# Building an antibody against a small-residue, acid-flanked site on a pilus assembly protein

The difficulty with this site is how little it gives a binder to hold. One face is a helix rich in glycine and alanine, with little side chain to grip. Around it lie acidic residues, a glycine-containing loop and a strand of mostly small side chains. A binder has to fit closely against the helix, answer the acids with the right charge, and use backbone hydrogen bonds where side chains are scarce.

The target is the pilus assembly protein from Microbacterium paludicola, possibly one domain of it. The binder is an antibody Fv with a heavy and a light chain. Every structure and every outcome below was computed by a prediction model; nothing was measured in the lab.

Target sequence: MFFLVVLTILQAAVYLHGYNLAQAAAAVAVEETRLYDGGTGDGYAAASSTAAKSGGMLNNISVNVSRSATQVSATVTGDVPLLVPGMNLTVTGTASGPVERWVD

Starting antibody, heavy then light: VH: QVQLVESGPALVKPTQTLTLTCSFSGFSLSTSGFAASWIRQPPGKALEWLALIFVHGVESYSSSLKTRLTISKDTSKSQVVLTMTNMDPVDTATYYCARRFNGGGGSDGGFDLWGRGTLVTVSS VL: QPVLTQPPSASGTPGQRVTISCSGSSSDFGKYGVSWYQQVPGTAPKLLIYGNDKRPSGVPDRFSGSKSATSASLAISGLQSEDEADYYCAAAYGGRGYYYVFGGGTKLTVL

The two are predicted to dock like this:
């Protein structure tokens, strides 16, 4: 009983940390890509760097960034370690924001 | 002038490791939006993208070759280096260094600056 | 990995308009824009079109690009003998990596 409760708490902490990384990466991708002269490759690179923090907590990181005339959106997925071997749990971070306008 | 120059040409034996160096002049890879890339072309065949490295140091590789490729940069020397392991005669090609640029407006610009290319021949 | 398909050859006479197609195998083809390259044999490729339809400085306006959902086209109007070259499309993709795919190339002959 006690051992299972401790493992559950540890698993929840790992999941939340991975989720926070994925969310932070998605937000960074949007901020980089929404710039007037921003590009999706630069957003991809910034998000990948952010998601890889904490010693590679997230595995199988996937970054998708898209930009329309008015909106930028990003989705970052990654796998967090399960405390039970042979299984992975996937977290998804999402963000969106308006395209930066040049107003002179 | 703005240019890229690949090292070589090179003759390597099967199973050896290829190391190619790209030297930049007239611009900086520290500029956001630029990245360095390697692209090869076997004689009489199509262009094949190999690898790219962004200003942040983020690397990307062709999925079919990623276990054999390493790309790195040395900003103090204005150089990018490609290493390709376990060379085989089918890897005989002209290897190009290219600059990727940000196209703006959320698009990728592609490769706006190319080196002259360097011939790499793999034979026993 | 996605595949970009081009016709292996194309031809035209001086003054004509020629189009070269590029078909993507995946639904996210051209999400980050399609680029086109001209390669005169024995030389490095040269960028003609980026972002589906934009010309870099120094590229004549007789070169134009367009894109639909799974296909892109390079158009050359007022065809000239010096346009005889190989033409490649390329597209960038995201996901597990940020990577590029080139088409197989189209050899343009000016008759």
């Amino acid at each position: 009983m006690f051992f299972l409760v401790v493992l559950t708490i540890l698993q929840a902490a790992v999941y939340l940390h991975g989720y926070n990384l994925a969310q932070a990466a998605a937000a960074v991708a949007v901020e980089e890509t929404r710039l007037y002269d921003g590009g999706t490759g630069d957003g991809y690179a910034a998000a990948s760097s952010t998601a890889a923090k904490s010693g590679g907590m997230l595995n199988n990181i996937s970054v998708n960034v898209s930009r329309s005339a008015t909106q930028v959106s990003a989705t970052v997925t990654g796998d967090v370690p399960l405390l039970v071997p042979g299984m992975n749990l996937t977290v998804t971070g999402t963000a969106s924001g308006p395209v930066e306008r040049w107003v002179d | 002038q703005v240019q890229l120059v690949e090292s070589g040409p090179a003759l390597v034996k099967p199973t050896q490791t290829l190391t190619l160096t790209c030297s930049f002049s007239g611009f900086s890879l520290s500029t956001s939006g630029f990245a360095a890339s390697w692209i090869r072309q076997p004689p009489g065949k199509a262009l094949e993208w190999l690898a790219l490295i962004f200003v942040h140091g983020v690397e990307s590789y062709s999925s079919s070759l990623k276990t054999r490729l390493t790309i790195s940069k040395d900003t103090s020397k204005s150089q990018v280096v490609l290493t390709m392991t376990n060379m085989d005669p089918v890897d005989t090609a002209t290897y190009y260094c290219a600059r990727r640029f940000n196209g703006g407006g959320g698009s990728d610009g592609g490769f706006d600056l190319w080196g002259r290319g360097t011939l790499v021949t793999v034979s026993s | 990995q996605p595949v970009l398909t081009q016709p292996p050859s194309a031809s035209g006479t001086p003054g004509q308009r020629v189009t070269i197609s590029c078909s993507g195998s995946s639904s996210d083809f051209g999400k980050y824009g399609v680029s086109w390259y001209q390669q005169v044999p024995g030389t490095a490729p040269k960028l003609l079109i980026y972002g589906n339809d934009k010309r870099p400085s120094g590229v004549p306006d007789r070169f134009s690009g367009s894109k639909s959902a799974t296909s892109a086209s390079l158009a050359i109007s007022g065809l000239q003998s010096e346009d005889e070259a190989d033409y490649y499309c390329a597209a960038a993709y995201g996901g597990r990596g940020y990577y590029y795919v080139f088409g197989g190339g189209t050899k343009l002959t000016v008759l």

Residues are numbered sequentially along each chain, not by an antibody scheme. Each candidate was compared with the parent sequence, meaning the best design up to that point.

## Heavy H56N with light G97S

This candidate paired heavy H56N, in CDR-H2, with light G97S, in CDR-L3. The two mutations together were predicted to boost affinity for the target, and both were carried into the parent sequence. Heavy H56 had only grazed target A45, whereas N56 rested against A45 and its side chain hydrogen-bonded to that residue's backbone. The compact, polar amide probably suited this spot. Light 97 stayed at the edge of target Y44 either way, so its share is unclear.

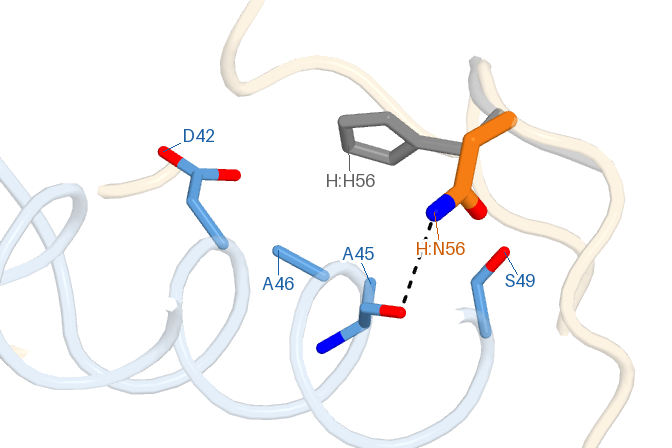
Close-up of heavy H56N, with the old side chain in gray, the new one in orange and target residues D42, A45, A46 and S49 in blue. Only one of the repeated predictions is pictured each time, with dashes for its possible hydrogen bonds; only those that persist from model to model count as bonds in the text.

## Heavy N56H with light R96G

This candidate combined heavy N56H with light R96G, in CDR-L3. Predicted binding with the pair worsened, so the parent sequence stood. H56 still lay against target A45 but lost the hydrogen bond to its backbone. Light R96 had leaned on target N60 and made a backbone hydrogen bond to Y44; G96 had a backbone-to-backbone bond with V63 instead. Light K31 gained a bond to N64, while heavy N102 lost its bond to the D37 backbone. Losing the asparagine amide and the long arginine side chain may have cost more than the new bonds returned.

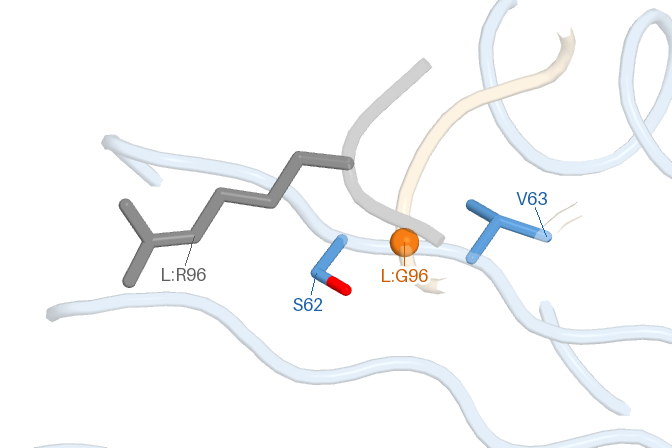
Close-up of light R96G, with the old binder laid onto the new pose and target residues S62 and V63 drawn.

## Heavy R100E

Here the only mutation was heavy R100E, in CDR-H3. Binding after it was predicted to be much weaker, and the parent sequence was kept. R100 had formed a salt bridge with target D42. With E100 the model could not place the complex with confidence, so there were no new contacts to read. The likely reason is charge: glutamate puts a negative group where an acid was already waiting.

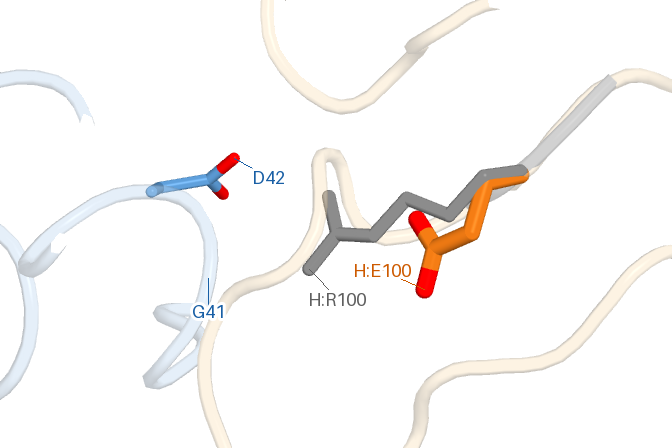
Close-up of heavy R100E, with the variant laid onto the earlier design's pose and target residues G41 and D42 drawn.

## Light Y98L

Light Y98L, in CDR-L3, was tested alone. In simulations of the complex, this variant was predicted to bind far less favorably than the parent sequence, which stayed in place. Y98 had covered target G41 and Y44 on the helix; L98 gave no reliable placement. Leucine is greasy but lacks tyrosine's broad aromatic ring, which probably mattered here.

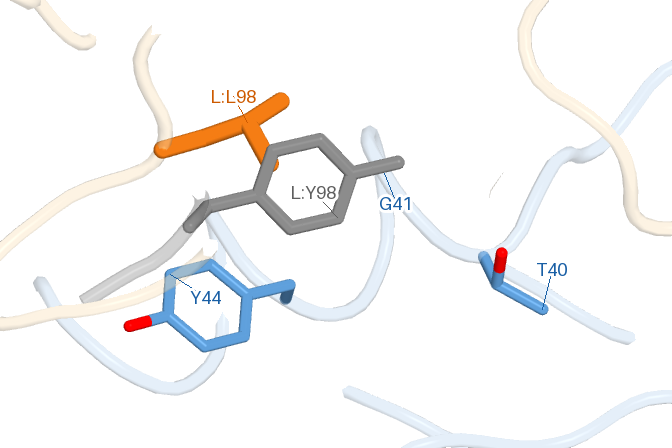
Close-up of light Y98L, with target residues T40, G41 and Y44 drawn.

## Heavy G106D with light G95L

This candidate carried heavy G106D, in CDR-H3, and light G95L, in CDR-L3. The double mutation was predicted to compromise affinity, and it was not carried forward. Heavy G106 had shared a backbone-to-backbone hydrogen bond with target G38; D106 lay against R67 instead. Light L95 kept the backbone bond with V63 and added contact with N64. Light K31 exchanged its contact with S66 for a hydrogen bond to N64, and light Y32 came away from V65. The lost G38 bond may be part of the cost, but the two mutations were not separated.

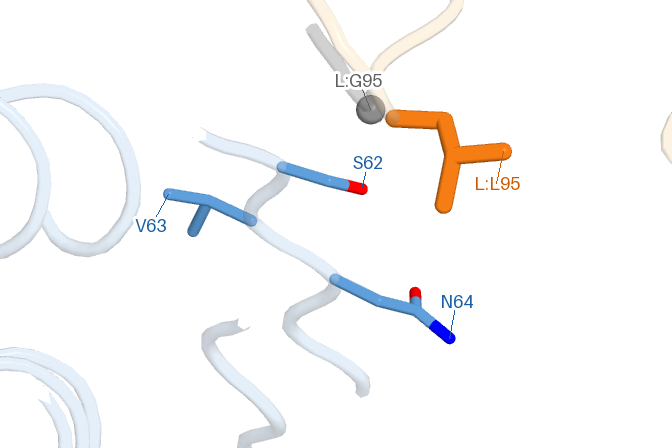
Close-up of light G95L, with target residues S62, V63 and N64 drawn.

## Heavy N56L with light S97L

This candidate placed leucine at both heavy 56 and light 97. Binding with the pair was predicted to worsen sharply, leaving the parent sequence unchanged. N56 had held the backbone of target A45, and S97 had sat lightly beside Y44. The model found no dependable placement for the double variant. Leucine's side chain cannot form the hydrogen bond that N56 made, which may explain some of the drop.

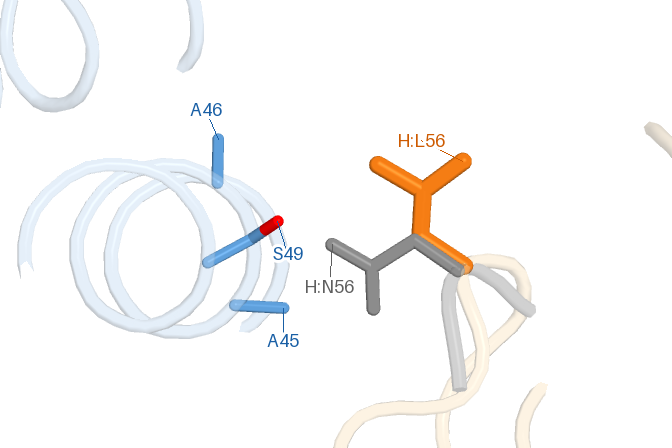
Close-up of heavy N56L, with the variant laid onto the earlier design's pose and target residues A45, A46 and S49 drawn.

## Heavy N56M with heavy R100L

Two heavy-chain mutations, N56M and R100L, were made together. Binding after them was predicted to be weaker, so the parent sequence remained. The antibody settled in a different pose: M56 left target A45 for S62 and V63, and L100 had no lasting contact in place of the salt bridge with D42. Uncharged leucine cannot pair with that acid, a plausible part of the loss.

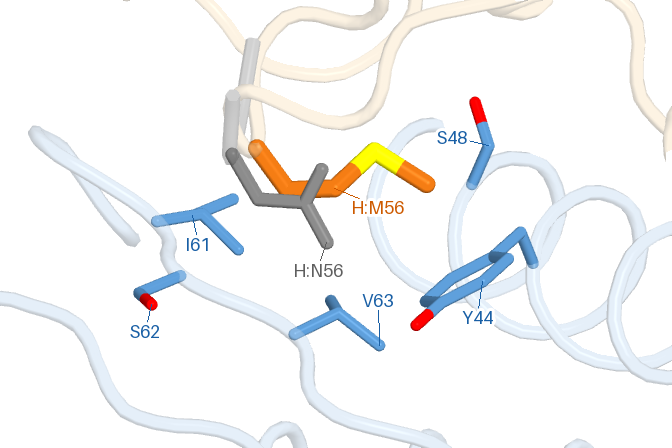
Close-up of heavy N56M, with the old binder laid onto the new pose and target residues Y44, S48, I61, S62 and V63 drawn.

## Heavy N102L with heavy G105P

This candidate joined heavy N102L and G105P, both in CDR-H3. In simulations, the variant was predicted to bind less favorably than the parent sequence, which was retained. N102 had hydrogen-bonded to target D42 and to the backbone of D37; L102 only rested on G38 and G39. P105 sat against Y36, where G105 had made slight contact. Heavy D108 gained a bond to T40, but G106 lost its backbone bond with G38 and V58 its contact with S48. Swapping a polar side chain for a greasy one beside an acid probably hurt.

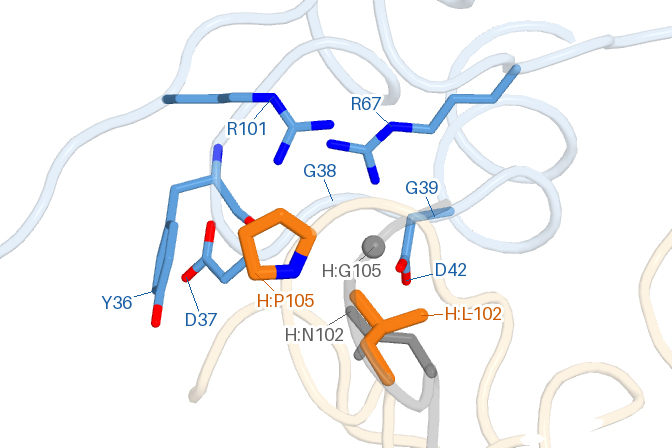
Close-up of heavy N102L and G105P, with target residues Y36, D37, G38, G39, D42, R67 and R101 drawn.

## Heavy G33A with light Y98H

This candidate combined heavy G33A, in CDR-H1, with light Y98H. The pair was predicted to compromise affinity severely, and the parent sequence stayed. G33 had only brushed target D42, while Y98 covered G41 and Y44. No trustworthy pose emerged. Histidine has a ring, but a smaller and more polar one than tyrosine's, so position 98 is the likelier source of trouble.

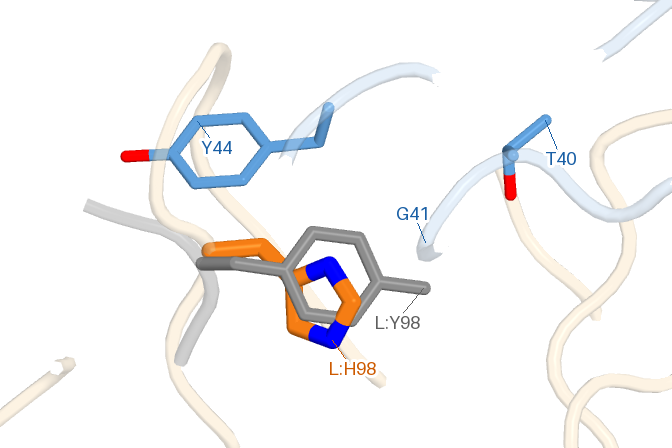
Close-up of light Y98H, with the variant laid onto the earlier design's pose and target residues T40, G41 and Y44 drawn.

## Light G94R with light G95V

Two neighbors in CDR-L3 changed here, light G94R and G95V. Predicted binding with them worsened greatly, so neither was kept. G94 had lightly touched target V63 and N64, and G95 had a backbone-to-backbone bond with V63. The model gave no confident arrangement for the new pair. A charged side chain may sit poorly among these uncharged neighbors, but the test cannot say which mutation did the damage.

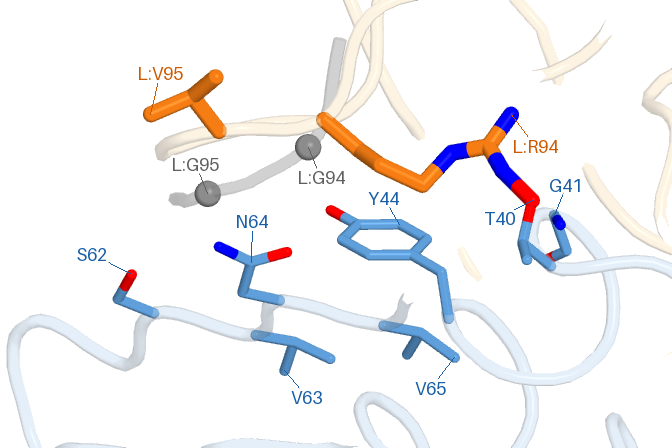
Close-up of light G94R and G95V, with target residues T40, G41, Y44, S62, V63, N64 and V65 drawn.

## Heavy G33Y with heavy G105R

This candidate replaced two heavy-chain glycines, with G33Y and G105R. Binding after the change was predicted to be far weaker, and the parent sequence held its place. G33 had skimmed target D42, and G105 had skimmed Y36, G38 and R67. The complex could not be placed reliably. Bulk at two tight positions is one possible cause.

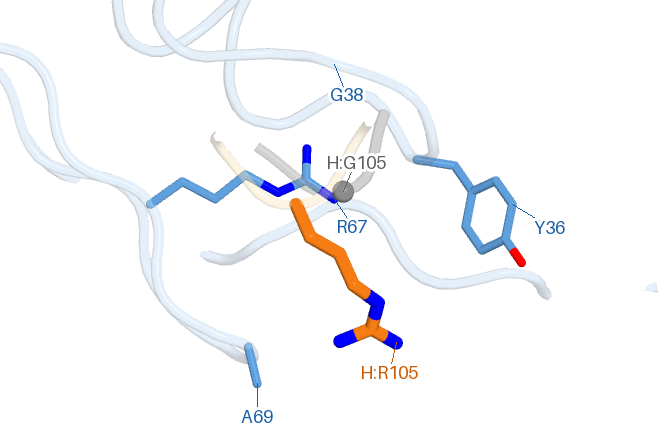
Close-up of heavy G105R, with target residues Y36, G38, R67 and A69 drawn.

## Light Y98Q

Light Y98Q was a single mutation. In simulations, it was predicted to bind far less favorably than the parent sequence, which was kept. The tyrosine's contact with target G41 and Y44 had no confident replacement. Glutamine is polar but has no aromatic ring, the probable shortfall.

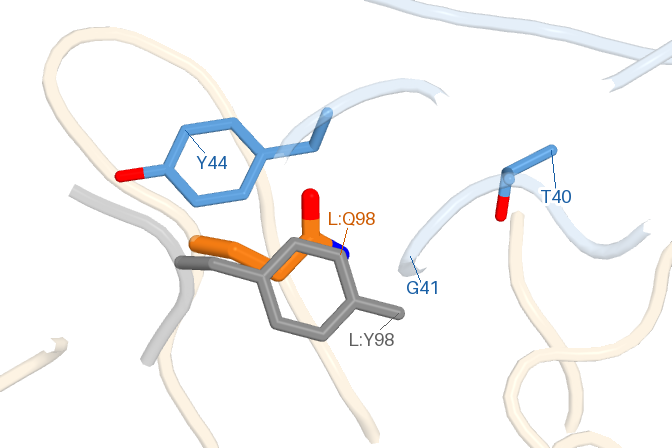
Close-up of light Y98Q, with target residues T40, G41 and Y44 drawn.

## Light S97N

Light S97N was also tested alone. It was predicted to spare affinity, coming out about level, so the parent sequence kept S97. Both side chains only skirted target Y44, and light R96 picked up contact with S62. Serine and asparagine are both small and polar, which fits the near tie.

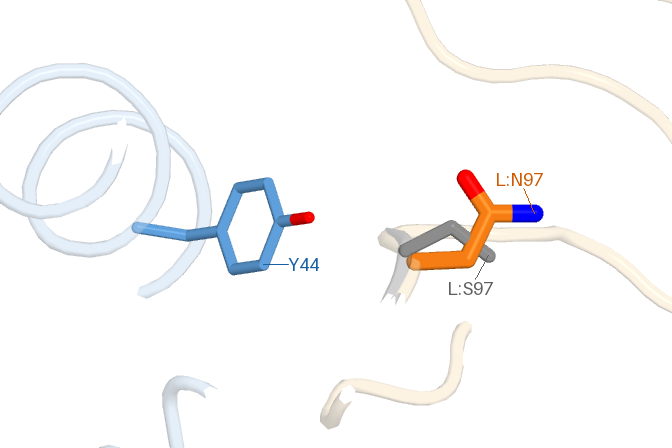
Close-up of light S97N, with target residue Y44 drawn.

## Heavy S32R with light G94F

This candidate joined heavy S32R, in CDR-H1, with light G94F, in CDR-L3. Predicted binding with the pair improved, and both became part of the parent sequence. Heavy S32 had barely met target D42; R32 formed salt bridges with target E32 and D37 and hydrogen-bonded to the E32 backbone. Light F94 spread over T40, G41 and Y44. Light K31, Y32 and R96 each lost a contact, to S66, V65 and Y44 respectively. A positive charge near two acids and an aromatic ring on the helix both look sensible, though their shares are unknown.

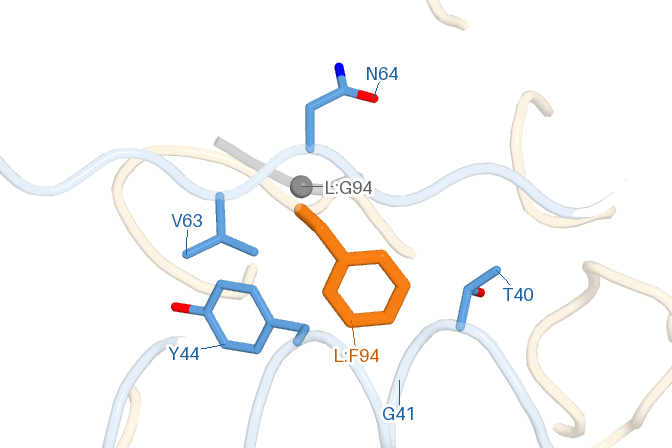
Close-up of light G94F, with target residues T40, G41, Y44, V63 and N64 drawn.

## Heavy F54L with heavy S60T

Two CDR-H2 mutations, heavy F54L and S60T, came together. Binding after them was predicted to be much weaker, and the parent sequence was unchanged. F54 had lain across target G41, Y44 and A45, while S60 just reached Y44. No reliable pose was found. Losing the phenylalanine ring is the likelier problem, but S60T was not tested apart.

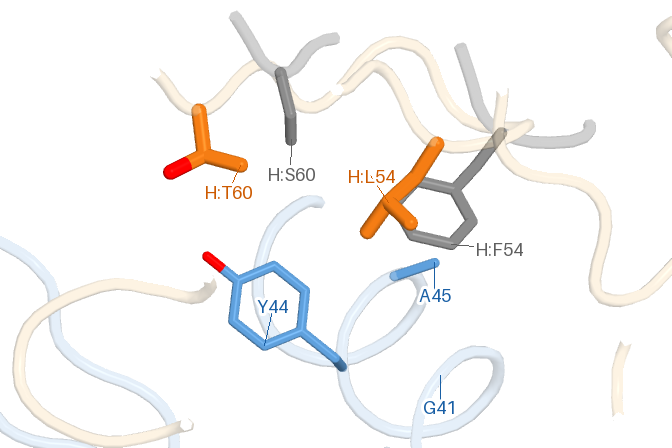
Close-up of heavy F54L and S60T, with target residues G41, Y44 and A45 drawn.

## Heavy G110A

Heavy G110A, late in CDR-H3, was made alone. In simulations, the variant was predicted to bind more favorably than the parent sequence and replaced it. Neither residue had a steady contact with the target. Elsewhere, heavy R32 lost its salt bridge with target E32, and light F94 lost contact with G41. The contacts do not explain the gain.

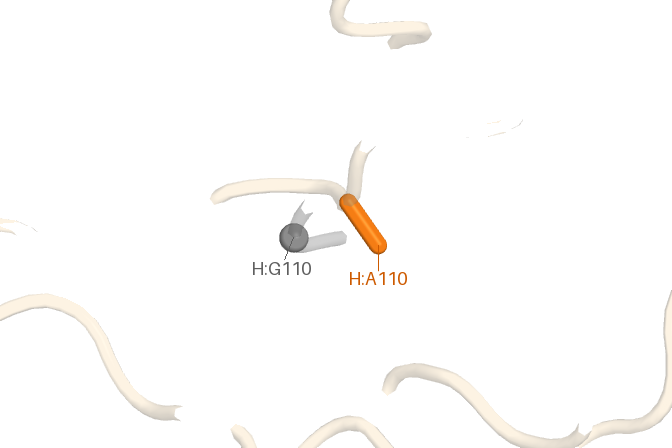
Close-up of heavy G110A, where no target residue is close enough to be drawn.

## Light Y93P with light R96G

This candidate paired light Y93P with light R96G, both in CDR-L3. The pair was predicted to compromise affinity, so the parent sequence stood. Position 93 made no steady contact before or after. R96 had hydrogen-bonded to target N60 and rested on N60 and S62; G96 offered only backbone bonds, to V63 and N64. Heavy R32 regained target E32 but left L35, heavy D108 bonded to T40, and light Y98 reached G41. Light K31 lost its bond to N64, and Y32 its contact with T40. The missing arginine side chain is a reasonable suspect, not a proven one.

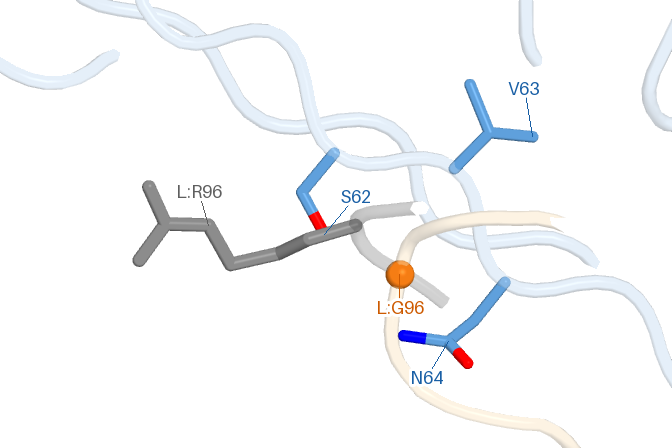
Close-up of light R96G, with the old binder laid onto the new pose and target residues S62, V63 and N64 drawn.

## The final design

The best design was therefore the one completed by heavy G110A. It also carried heavy S32R and H56N and light G94F and G97S, and was predicted to bind far better than the starting antibody.

Final antibody, heavy then light: VH: QVQLVESGPALVKPTQTLTLTCSFSGFSLSTRGFAASWIRQPPGKALEWLALIFVNGVESYSSSLKTRLTISKDTSKSQVVLTMTNMDPVDTATYYCARRFNGGGGSDGAFDLWGRGTLVTVSS VL: QPVLTQPPSASGTPGQRVTISCSGSSSDFGKYGVSWYQQVPGTAPKLLIYGNDKRPSGVPDRFSGSKSATSASLAISGLQSEDEADYYCAAAYFGRSYYYVFGGGTKLTVL

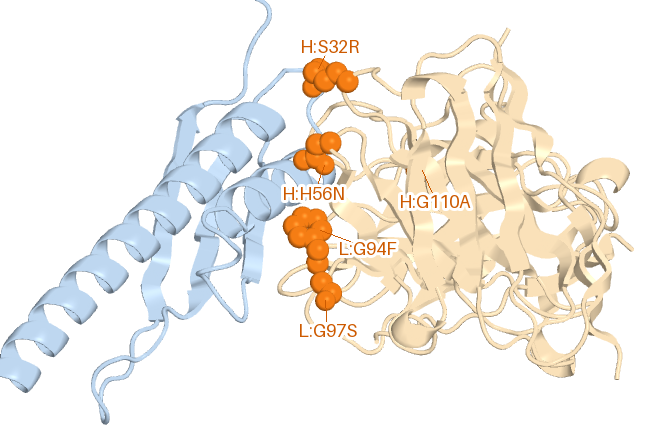
The whole final complex, with the target in pale blue, the binder in pale orange and the side chains that differ from the start as orange spheres.

## What this target wants from a binder

The predictions favor aromatic side chains over the small-residue helix. Light Y98 is the clearest case: leucine and glutamine each failed badly alone, and histidine failed alongside another mutation. Heavy F54 appears to do similar work, and light F94 arrived with a gain it shared with heavy S32R.

They also favor positive charge facing the acids. Heavy R100 pairs with target D42, and reversing its charge was very costly on its own. Heavy R32 pairs with D37 in the final model. Heavy N102, bonded to D42, seems best left polar, though its replacement was tested only with G105P.

At heavy 56, asparagine did better than histidine, leucine or methionine, always with a second mutation present. Light 97 tolerated serine or asparagine equally. Light R96 looks worth keeping for its hold on N60, since both glycine versions lost ground, each time in company. Heavy G106 and light G95 contribute backbone bonds to G38 and V63, so substitutions there carry risk.

What to avoid, on these predictions, is an acid facing D42, a non-aromatic residue at light 98, and greasy replacements for the polar residues at heavy 56 and 102. Heavy A110 is worth keeping too, even though the contacts do not show why.